The target is the protein component of ribonuclease P from Gammaproteobacteria.

Target sequence: MGTVQVRVVLRGLVSSSASFGSERRLTHKSEYDWVFKQPDFRIRRNPCTILARHTSLEFTRLGVIVGKRCARAAVVRNRIKRIIRESFRTEDFEGTLLDIVVIAQPSAATRSTRELSDILRESWRQLSL

Starting nanobody, numbered sequentially along the chain: QVQLQESGGGLVQAGGSLRLSCAASGSTSGIKDMGWYRQAPGKEREFVAGIFWGGIIYYADSVKGRFTISRDNDTVYLQMNSLKPEDTAVYYCAADADDPGRPGYLRRYWGQGTQVTVSS

The predicted pose of the binder on its target:
Amino acid sequence: MGTVQVRVVLRGLVSSSASFGSERRLTHKSEYDWVFKQPDFRIRRNPCTILARHTSLEFTRLGVIVGKRCARAAVVRNRIKRIIRESFRTEDFEGTLLDIVVIAQPSAATRSTRELSDILRESWRQLSL
Amino acid sequence: QVQLQESGGGLVQAGGSLRLSCAASGSTSGIKDMGWYRQAPGKEREFVAGIFWGGIIYYADSVKGRFTISRDNDTVYLQMNSLKPEDTAVYYCAADADDPGRPGYLRRYWGQGTQVTVSS
């Protein structure tokens, strides 16, 4: 339970709601820029590039970038975003507190939900090492 | 080892344009992502633009619409239009390449920087 406050430890440990509210998202461009400014981790697991930076917040946050070069159709881009967000939502980062940006590569558009989810799960585990 | 060399900096009046170039040399086969950062005197280095594996491009809000990043093999460019005095900074090229010591991770390399000065 380490160095976290008692109330925070219970809530943090329990991340059990598996929620993905606005506080778990990078919602402003400046928050994305902060990660890009000096990422602590830069990981490539095809079809994703993942940048992450330690945060002073009590929880890990996610930002997702899926550009038109990745997929022209908006429905395809939204599907990719949904898969990434759902994978993130159910992951327990075990006390590792990061702001994470996932950048989807073009080949993400042709991956099945299972393939993409498995790749993302491995990536989250790599960040928790 | 990857070495990065920037060029194209200089003095320009507000509203003007410059084109920066950055050539990578050495062990370049592992380079995945390239980008530009800048640092004004007394400020922290800040992200400007990146071009990621697969051609995905991301810009900081402060330069979007005015700057254009592009890449040709191991050379990355930054076309800077409608320059403002607040764009004055040392511009650094960055490249992320496969880290042989940590599979799955990328290692960051930096250029020496090129000065851009925008006068009013």

All structures and binding effects here are computed predictions, not measurements.

## Variant 1: positions 52 and 106

We change the binder's phenylalanine 52 to arginine and leucine 106 to isoleucine. Phe52, in CDR2, rests on target Phe36, Leu51 and Ile103; Leu106, in CDR3, lies against target Arg42 and Arg44 and pairs backbones with Arg42. The variant likely ranks far below the starting design, and cannot be placed reliably. Burying a charge in a hydrophobic patch is a plausible cause, but the replacements cannot be separated.

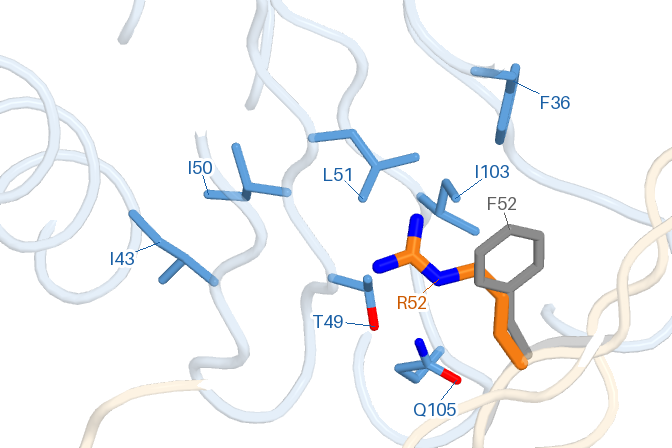
Phenylalanine 52 to arginine, laid onto the earlier pose near Phe36, Leu51 and Ile103, with the old side chain gray, the new orange and target residues blue. Dashes in these pictures mark polar contacts in a single prediction; only those that persist from model to model count as bonds in the text.

## Variant 2: positions 53 and 105

Next come tryptophan 53 to phenylalanine and tyrosine 105 to leucine. Trp53 touches target Arg44, Asn46 and Gln105, while Tyr105 touches Ile43 and Gln126, hydrogen-bonding to the latter's backbone. The pair is predicted to be binding-neutral and is not kept. Phe53 retains the Arg44 contact and a backbone bond to Gln105; Leu105 retains the packing without the hydrogen bond. Binder Asp98 loses its salt bridge to Arg44, so some peripheral contacts seem dispensable.

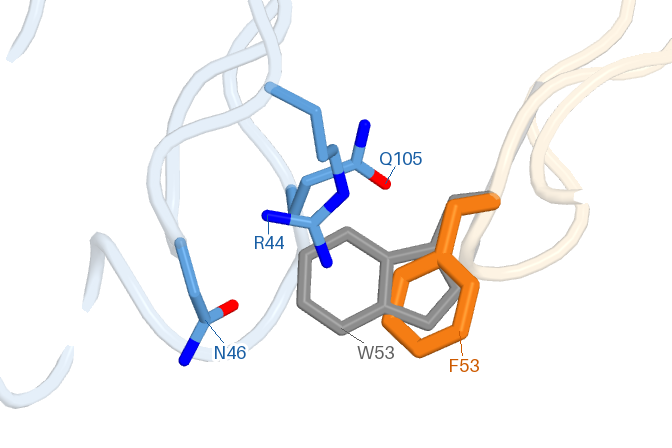
Tryptophan 53 to phenylalanine, with target Arg44, Asn46 and Gln105.

## Variant 3: position 56

Isoleucine 56, which leans on target Ile103 and Gln105, goes to glutamine. Predicted affinity is essentially unchanged, and isoleucine stays. Gln56 still touches Ile103 and hydrogen-bonds to the backbone of target Gly67 and Ala104, while binder Phe52 loses Leu51. Polar gains may offset lost packing.

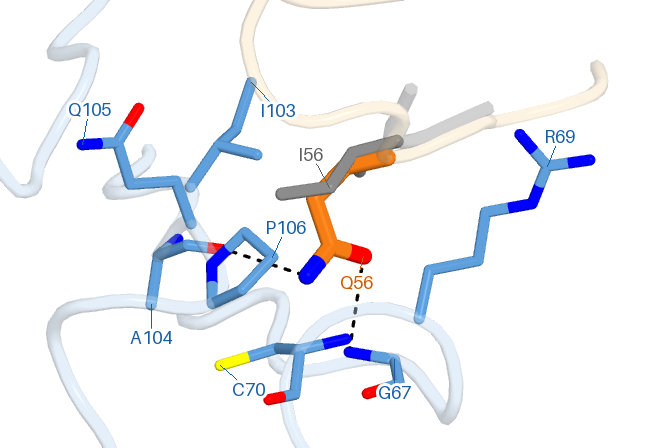
Isoleucine 56 to glutamine, with target Gly67, Ile103, Ala104 and Gln105.

## Variant 4: position 52

We change phenylalanine 52 to methionine, removing the ring from target Phe36, Leu51 and Ile103. This binder likely ranks far below the best design so far, with no dependable docking. Hydrophobicity alone seems insufficient; the patch may need a flat, rigid ring.

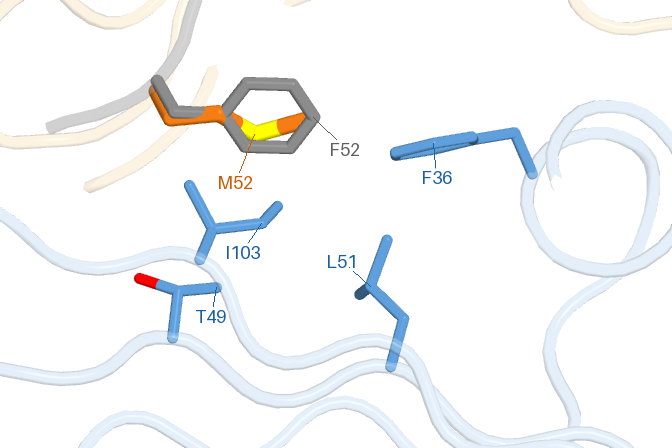
Phenylalanine 52 to methionine, with target Phe36, Leu51 and Ile103.

## Variant 5: position 106

Changing leucine 106 to lysine alters the side chain lying against target Arg42 and Arg44. The replacement is predicted to disfavor binding strongly, and the complex becomes uncertain. A positive charge beside these arginines is probably repelled.

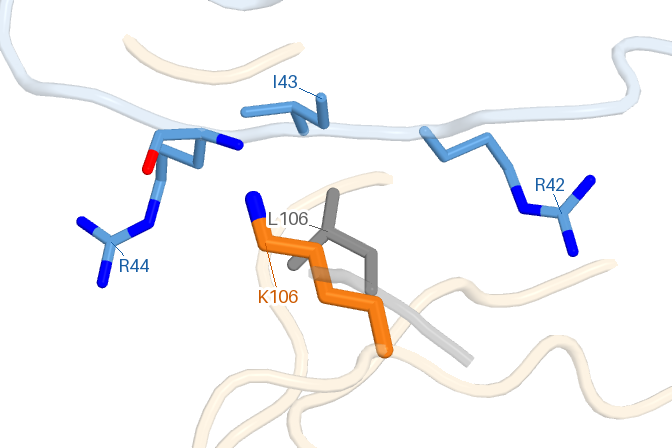
Leucine 106 to lysine, laid onto the earlier pose beside target Arg42 and Arg44.

## Variant 6: position 108

In CDR3, arginine 108 goes to lysine. Arg108 sits against target Arg42 despite their like charges. Computed affinity comes out lower, and no trustworthy pose emerges. Arginines can stack their flat guanidinium groups, so lysine may keep the repulsion without that compensation.

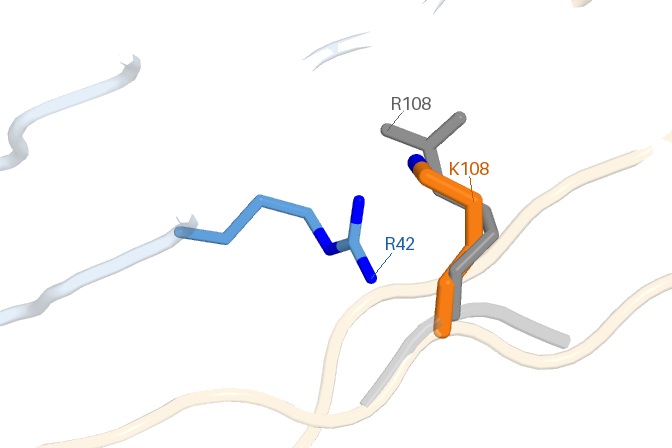
Arginine 108 to lysine, with target Arg42.

## Variant 7: positions 53 and 105

Here we combine tryptophan 53 to phenylalanine with tyrosine 105 to phenylalanine. The old rings touch target Arg44, Asn46 and Gln105, and Ile43 and Gln126, respectively. The variant likely ranks above the best design so far, and both replacements carry forward.

Phe53 lies against Arg44 and Gln105, and Phe105 against Ile43 and Gln126, without their predecessors' hydrogen bonds. Binder Tyr37 loses its packing against target Lys37. Variant 2 differs only by having leucine at 105, so a ring seems preferable there, although neither replacement alone can be credited with the gain over the start.

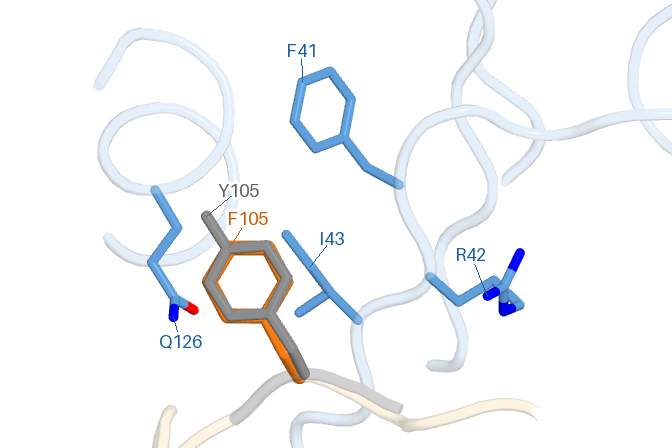
Tyrosine 105 to phenylalanine, with target Phe41, Ile43 and Gln126.

## Variant 8: position 33

In CDR1, we change aspartate 33 to tyrosine, where the old residue only grazes target Thr49. The prediction is that this disfavors binding. Tyr33 finds no lasting partner; binder Phe52 gains Thr49 while Phe53 loses Gln105. The added bulk may nudge CDR2, and a negative charge near a basic surface is lost.

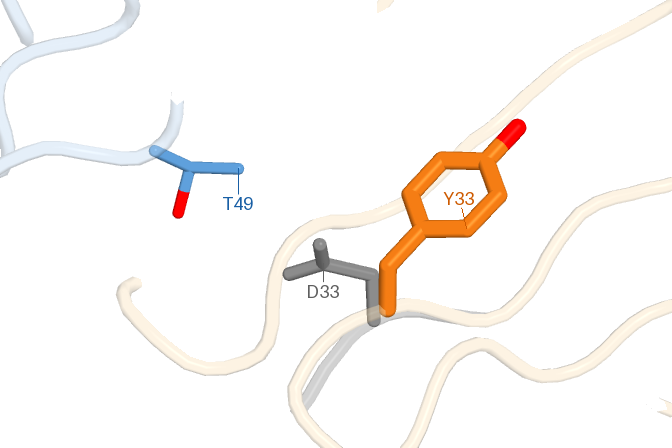
Aspartate 33 to tyrosine, with target Thr49.

## Variant 9: position 106

Leucine 106, against target Arg42 and Arg44, now goes to tyrosine. Predicted affinity falls sharply, and the binder has no convincing placement. Since lysine also fares poorly, the site probably wants a compact nonpolar side chain that leaves the backbone pairing undisturbed.

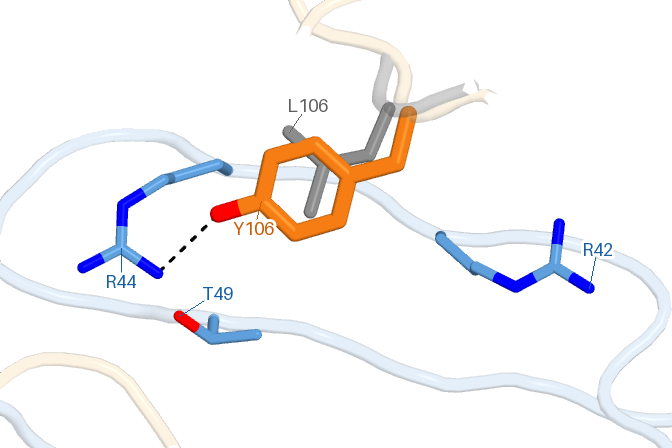
Leucine 106 to tyrosine, with target Arg42 and Arg44.

## Variant 10: position 96

We lengthen aspartate 96 to glutamate, at CDR3's salt bridge with target Arg42. The binder likely ranks far below the best design so far, and its docking is unresolved. The charge is conserved, so the extra methylene presumably misplaces the carboxylate or disturbs the loop.

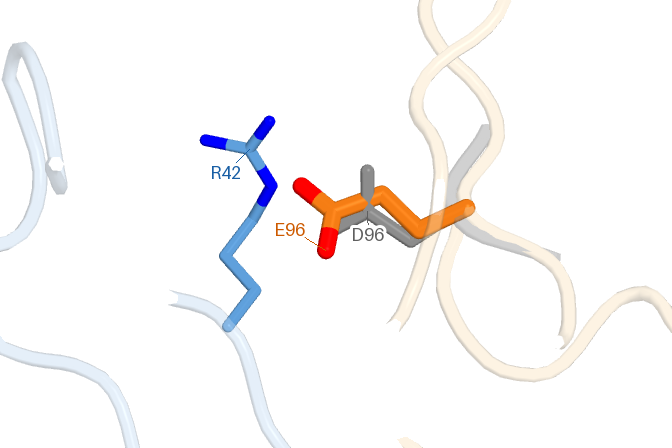
Aspartate 96 to glutamate, with target Arg42.

## Variant 11: position 52

Changing phenylalanine 52 to tyrosine adds a hydroxyl to the ring on target Phe36, Leu51 and Ile103. This is predicted to favor binding and is kept. Tyr52 holds Phe36 and Ile103, preserving the aromatic packing, but shows no new hydrogen bond, so the contacts do not explain the gain.

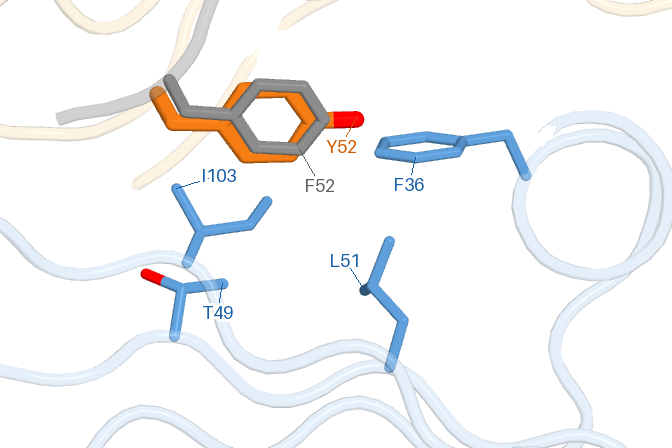
Phenylalanine 52 to tyrosine, with target Phe36, Leu51 and Ile103.

## Variant 12: positions 59 and 108

We pair tyrosine 59 to proline with arginine 108 to lysine. Tyr59's backbone hydrogen-bonds to target Lys29, and Arg108 touches Arg42. Modelled affinity is much lower, with no reliable complex. Lysine was already unfavorable alone, and proline may add to that by distorting the backbone near Lys29.

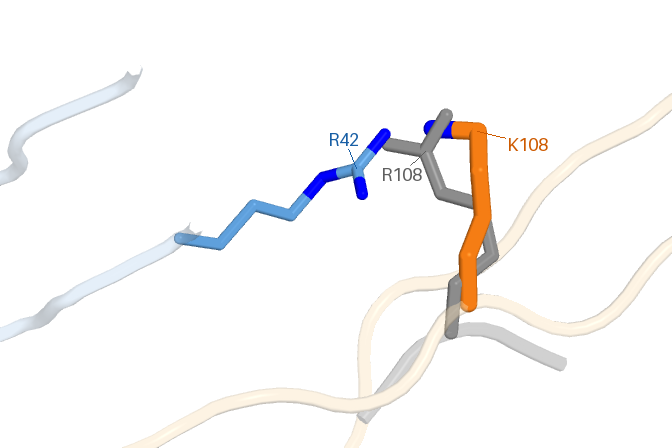
Arginine 108 to lysine, with target Arg42.

## Variant 13: position 32

In CDR1, lysine 32, which lies along target Arg44, goes to glutamine. The variant likely ranks below the best design so far. Gln32 keeps that contact and adds a hydrogen bond to Arg44, but binder Phe53 loses its own contact with the arginine. That packing may be worth more than the new bond.

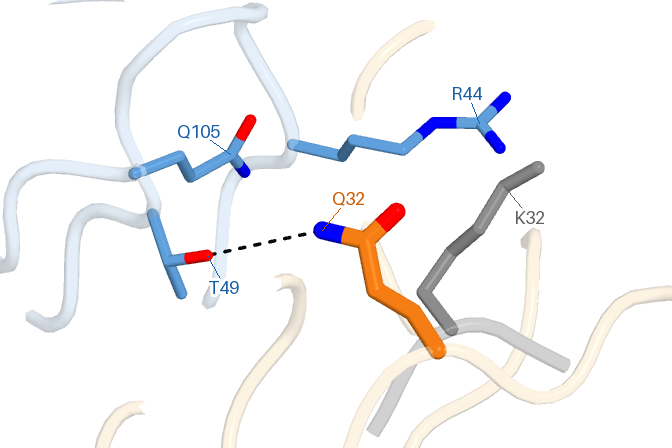
Lysine 32 to glutamine, with target Arg44, Thr49 and Gln105.

## Variant 14: position 33

We revisit aspartate 33 to tyrosine, now alongside Tyr52, with the aspartate still just brushing target Thr49. It is predicted to disfavor binding strongly, this time leaving the pose uncertain. Poor results in both backgrounds suggest that this position's size or charge matters despite its slight contact.

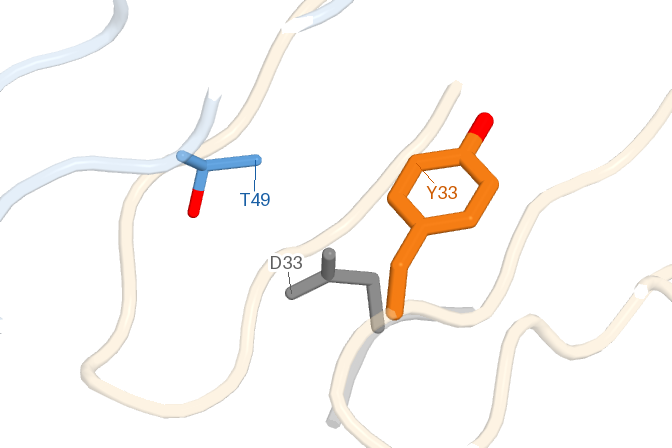
Aspartate 33 to tyrosine, laid onto the earlier pose near target Thr49.

## Variant 15: position 55

In CDR2, we change glycine 55 to serine. The glycine's backbone hydrogen-bonds to target Arg69. Predicted affinity turns out much higher, and serine carries forward.

Ser55 itself makes no persistent target contact. Instead, binder Lys32 gains a backbone hydrogen bond to Arg44, and binder Asp33 gains a salt bridge to Arg44 and a hydrogen bond to Thr49. The effect looks indirect: serine may restrict the loop so that CDR1 seats more closely.

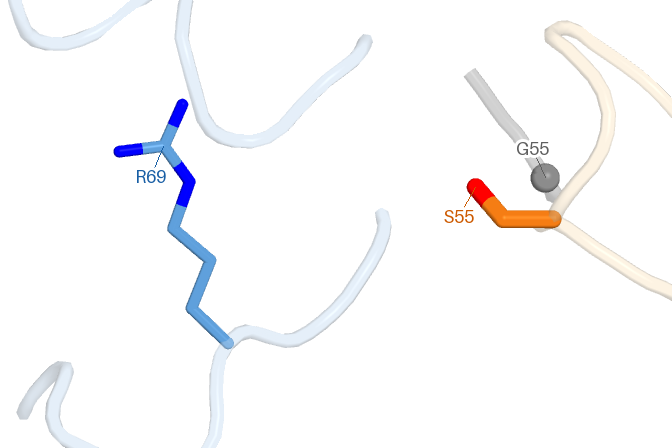
Glycine 55 to serine, with target Arg69.

## Variant 16: position 52

Tyrosine 52, now touching target Phe36, Leu51 and Ile103, goes to glutamine. This binder likely ranks far below the best design so far, without a credible pose. Like the arginine and methionine variants, it lacks the aromatic ring this patch appears to need.

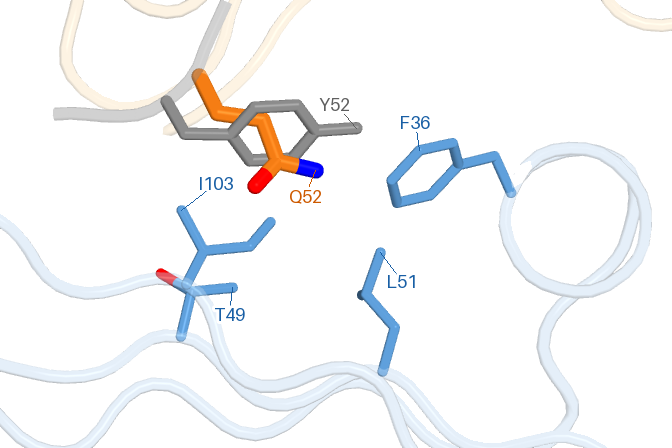
Tyrosine 52 to glutamine, with target Phe36, Leu51 and Ile103.

## Variant 17: position 53

We change phenylalanine 53 to serine, removing a ring that now covers target Arg44, Pro47, Cys48, Thr49 and Gln105. The replacement is predicted to disfavor binding. Ser53 hydrogen-bonds to Arg44 and Gln105, and binder residues 55 and 56 engage Arg69. However, Lys32 loses its backbone bond to Arg44, and Asp33 its bond to Thr49. The ring probably both fills this surface and helps hold CDR1 in place.

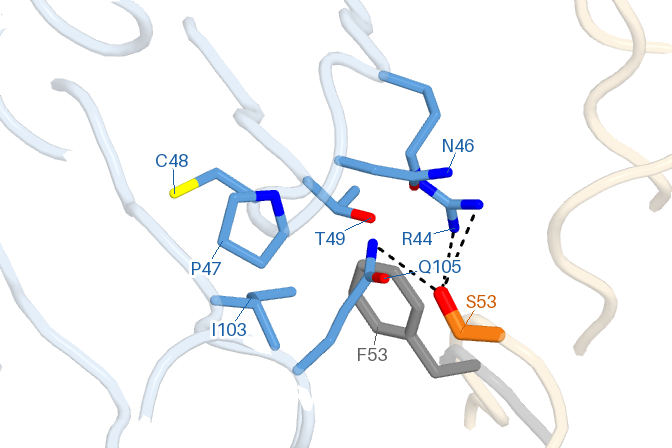
Phenylalanine 53 to serine, with target Arg44, Pro47, Thr49 and Gln105.

## What this target wants

The best design overall is variant 15, carrying Tyr52, Phe53, Ser55 and Phe105. Its interface is confidently modelled, and it is predicted to bind far better than the start.

Final sequence: QVQLQESGGGLVQAGGSLRLSCAASGSTSGIKDMGWYRQAPGKEREFVAGIYFGSIIYYADSVKGRFTISRDNDTVYLQMNSLKPEDTAVYYCAADADDPGRPGFLRRYWGQGTQVTVSS

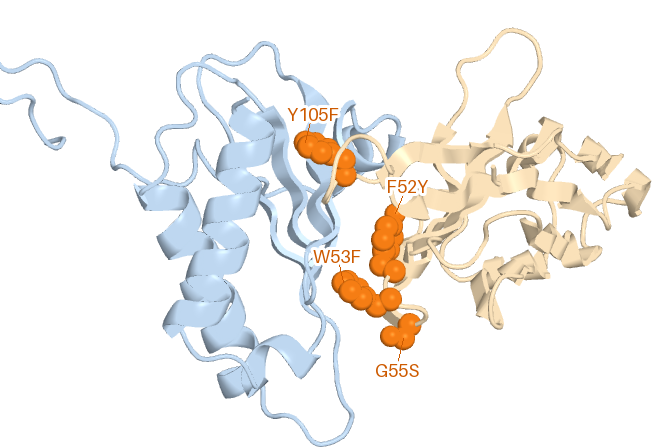
The whole final complex, with the target pale blue, the binder pale orange and side chains that differ from the start as orange spheres.

The predictions favor aromatic rings at binder positions 52, 53 and 105: tyrosine on target Phe36, Leu51 and Ile103, phenylalanine beside Arg44 and Thr49, and phenylalanine against Phe41, Ile43 and Gln126. Serine is preferred to glycine at 55, while 56 accepts isoleucine or glutamine.

Along the target's Arg42 to Arg44 strand, they favor backbone pairing through binder Gly104 and Leu106, short acidic side chains at 33 and 96, and keeping Lys32 and Arg108. On the helix spanning target Lys29 to Lys37, binder Tyr37, Glu44, Phe47, Tyr58 and Asp61 supply packing and polar contacts, though none was varied.

The predictions argue against a nonaromatic residue at 52, lysine or tyrosine at 106, tyrosine at 33, and trading close packing for extra hydrogen bonds at 32 or 53. Around Arg42, even replacements that conserve charge are best avoided.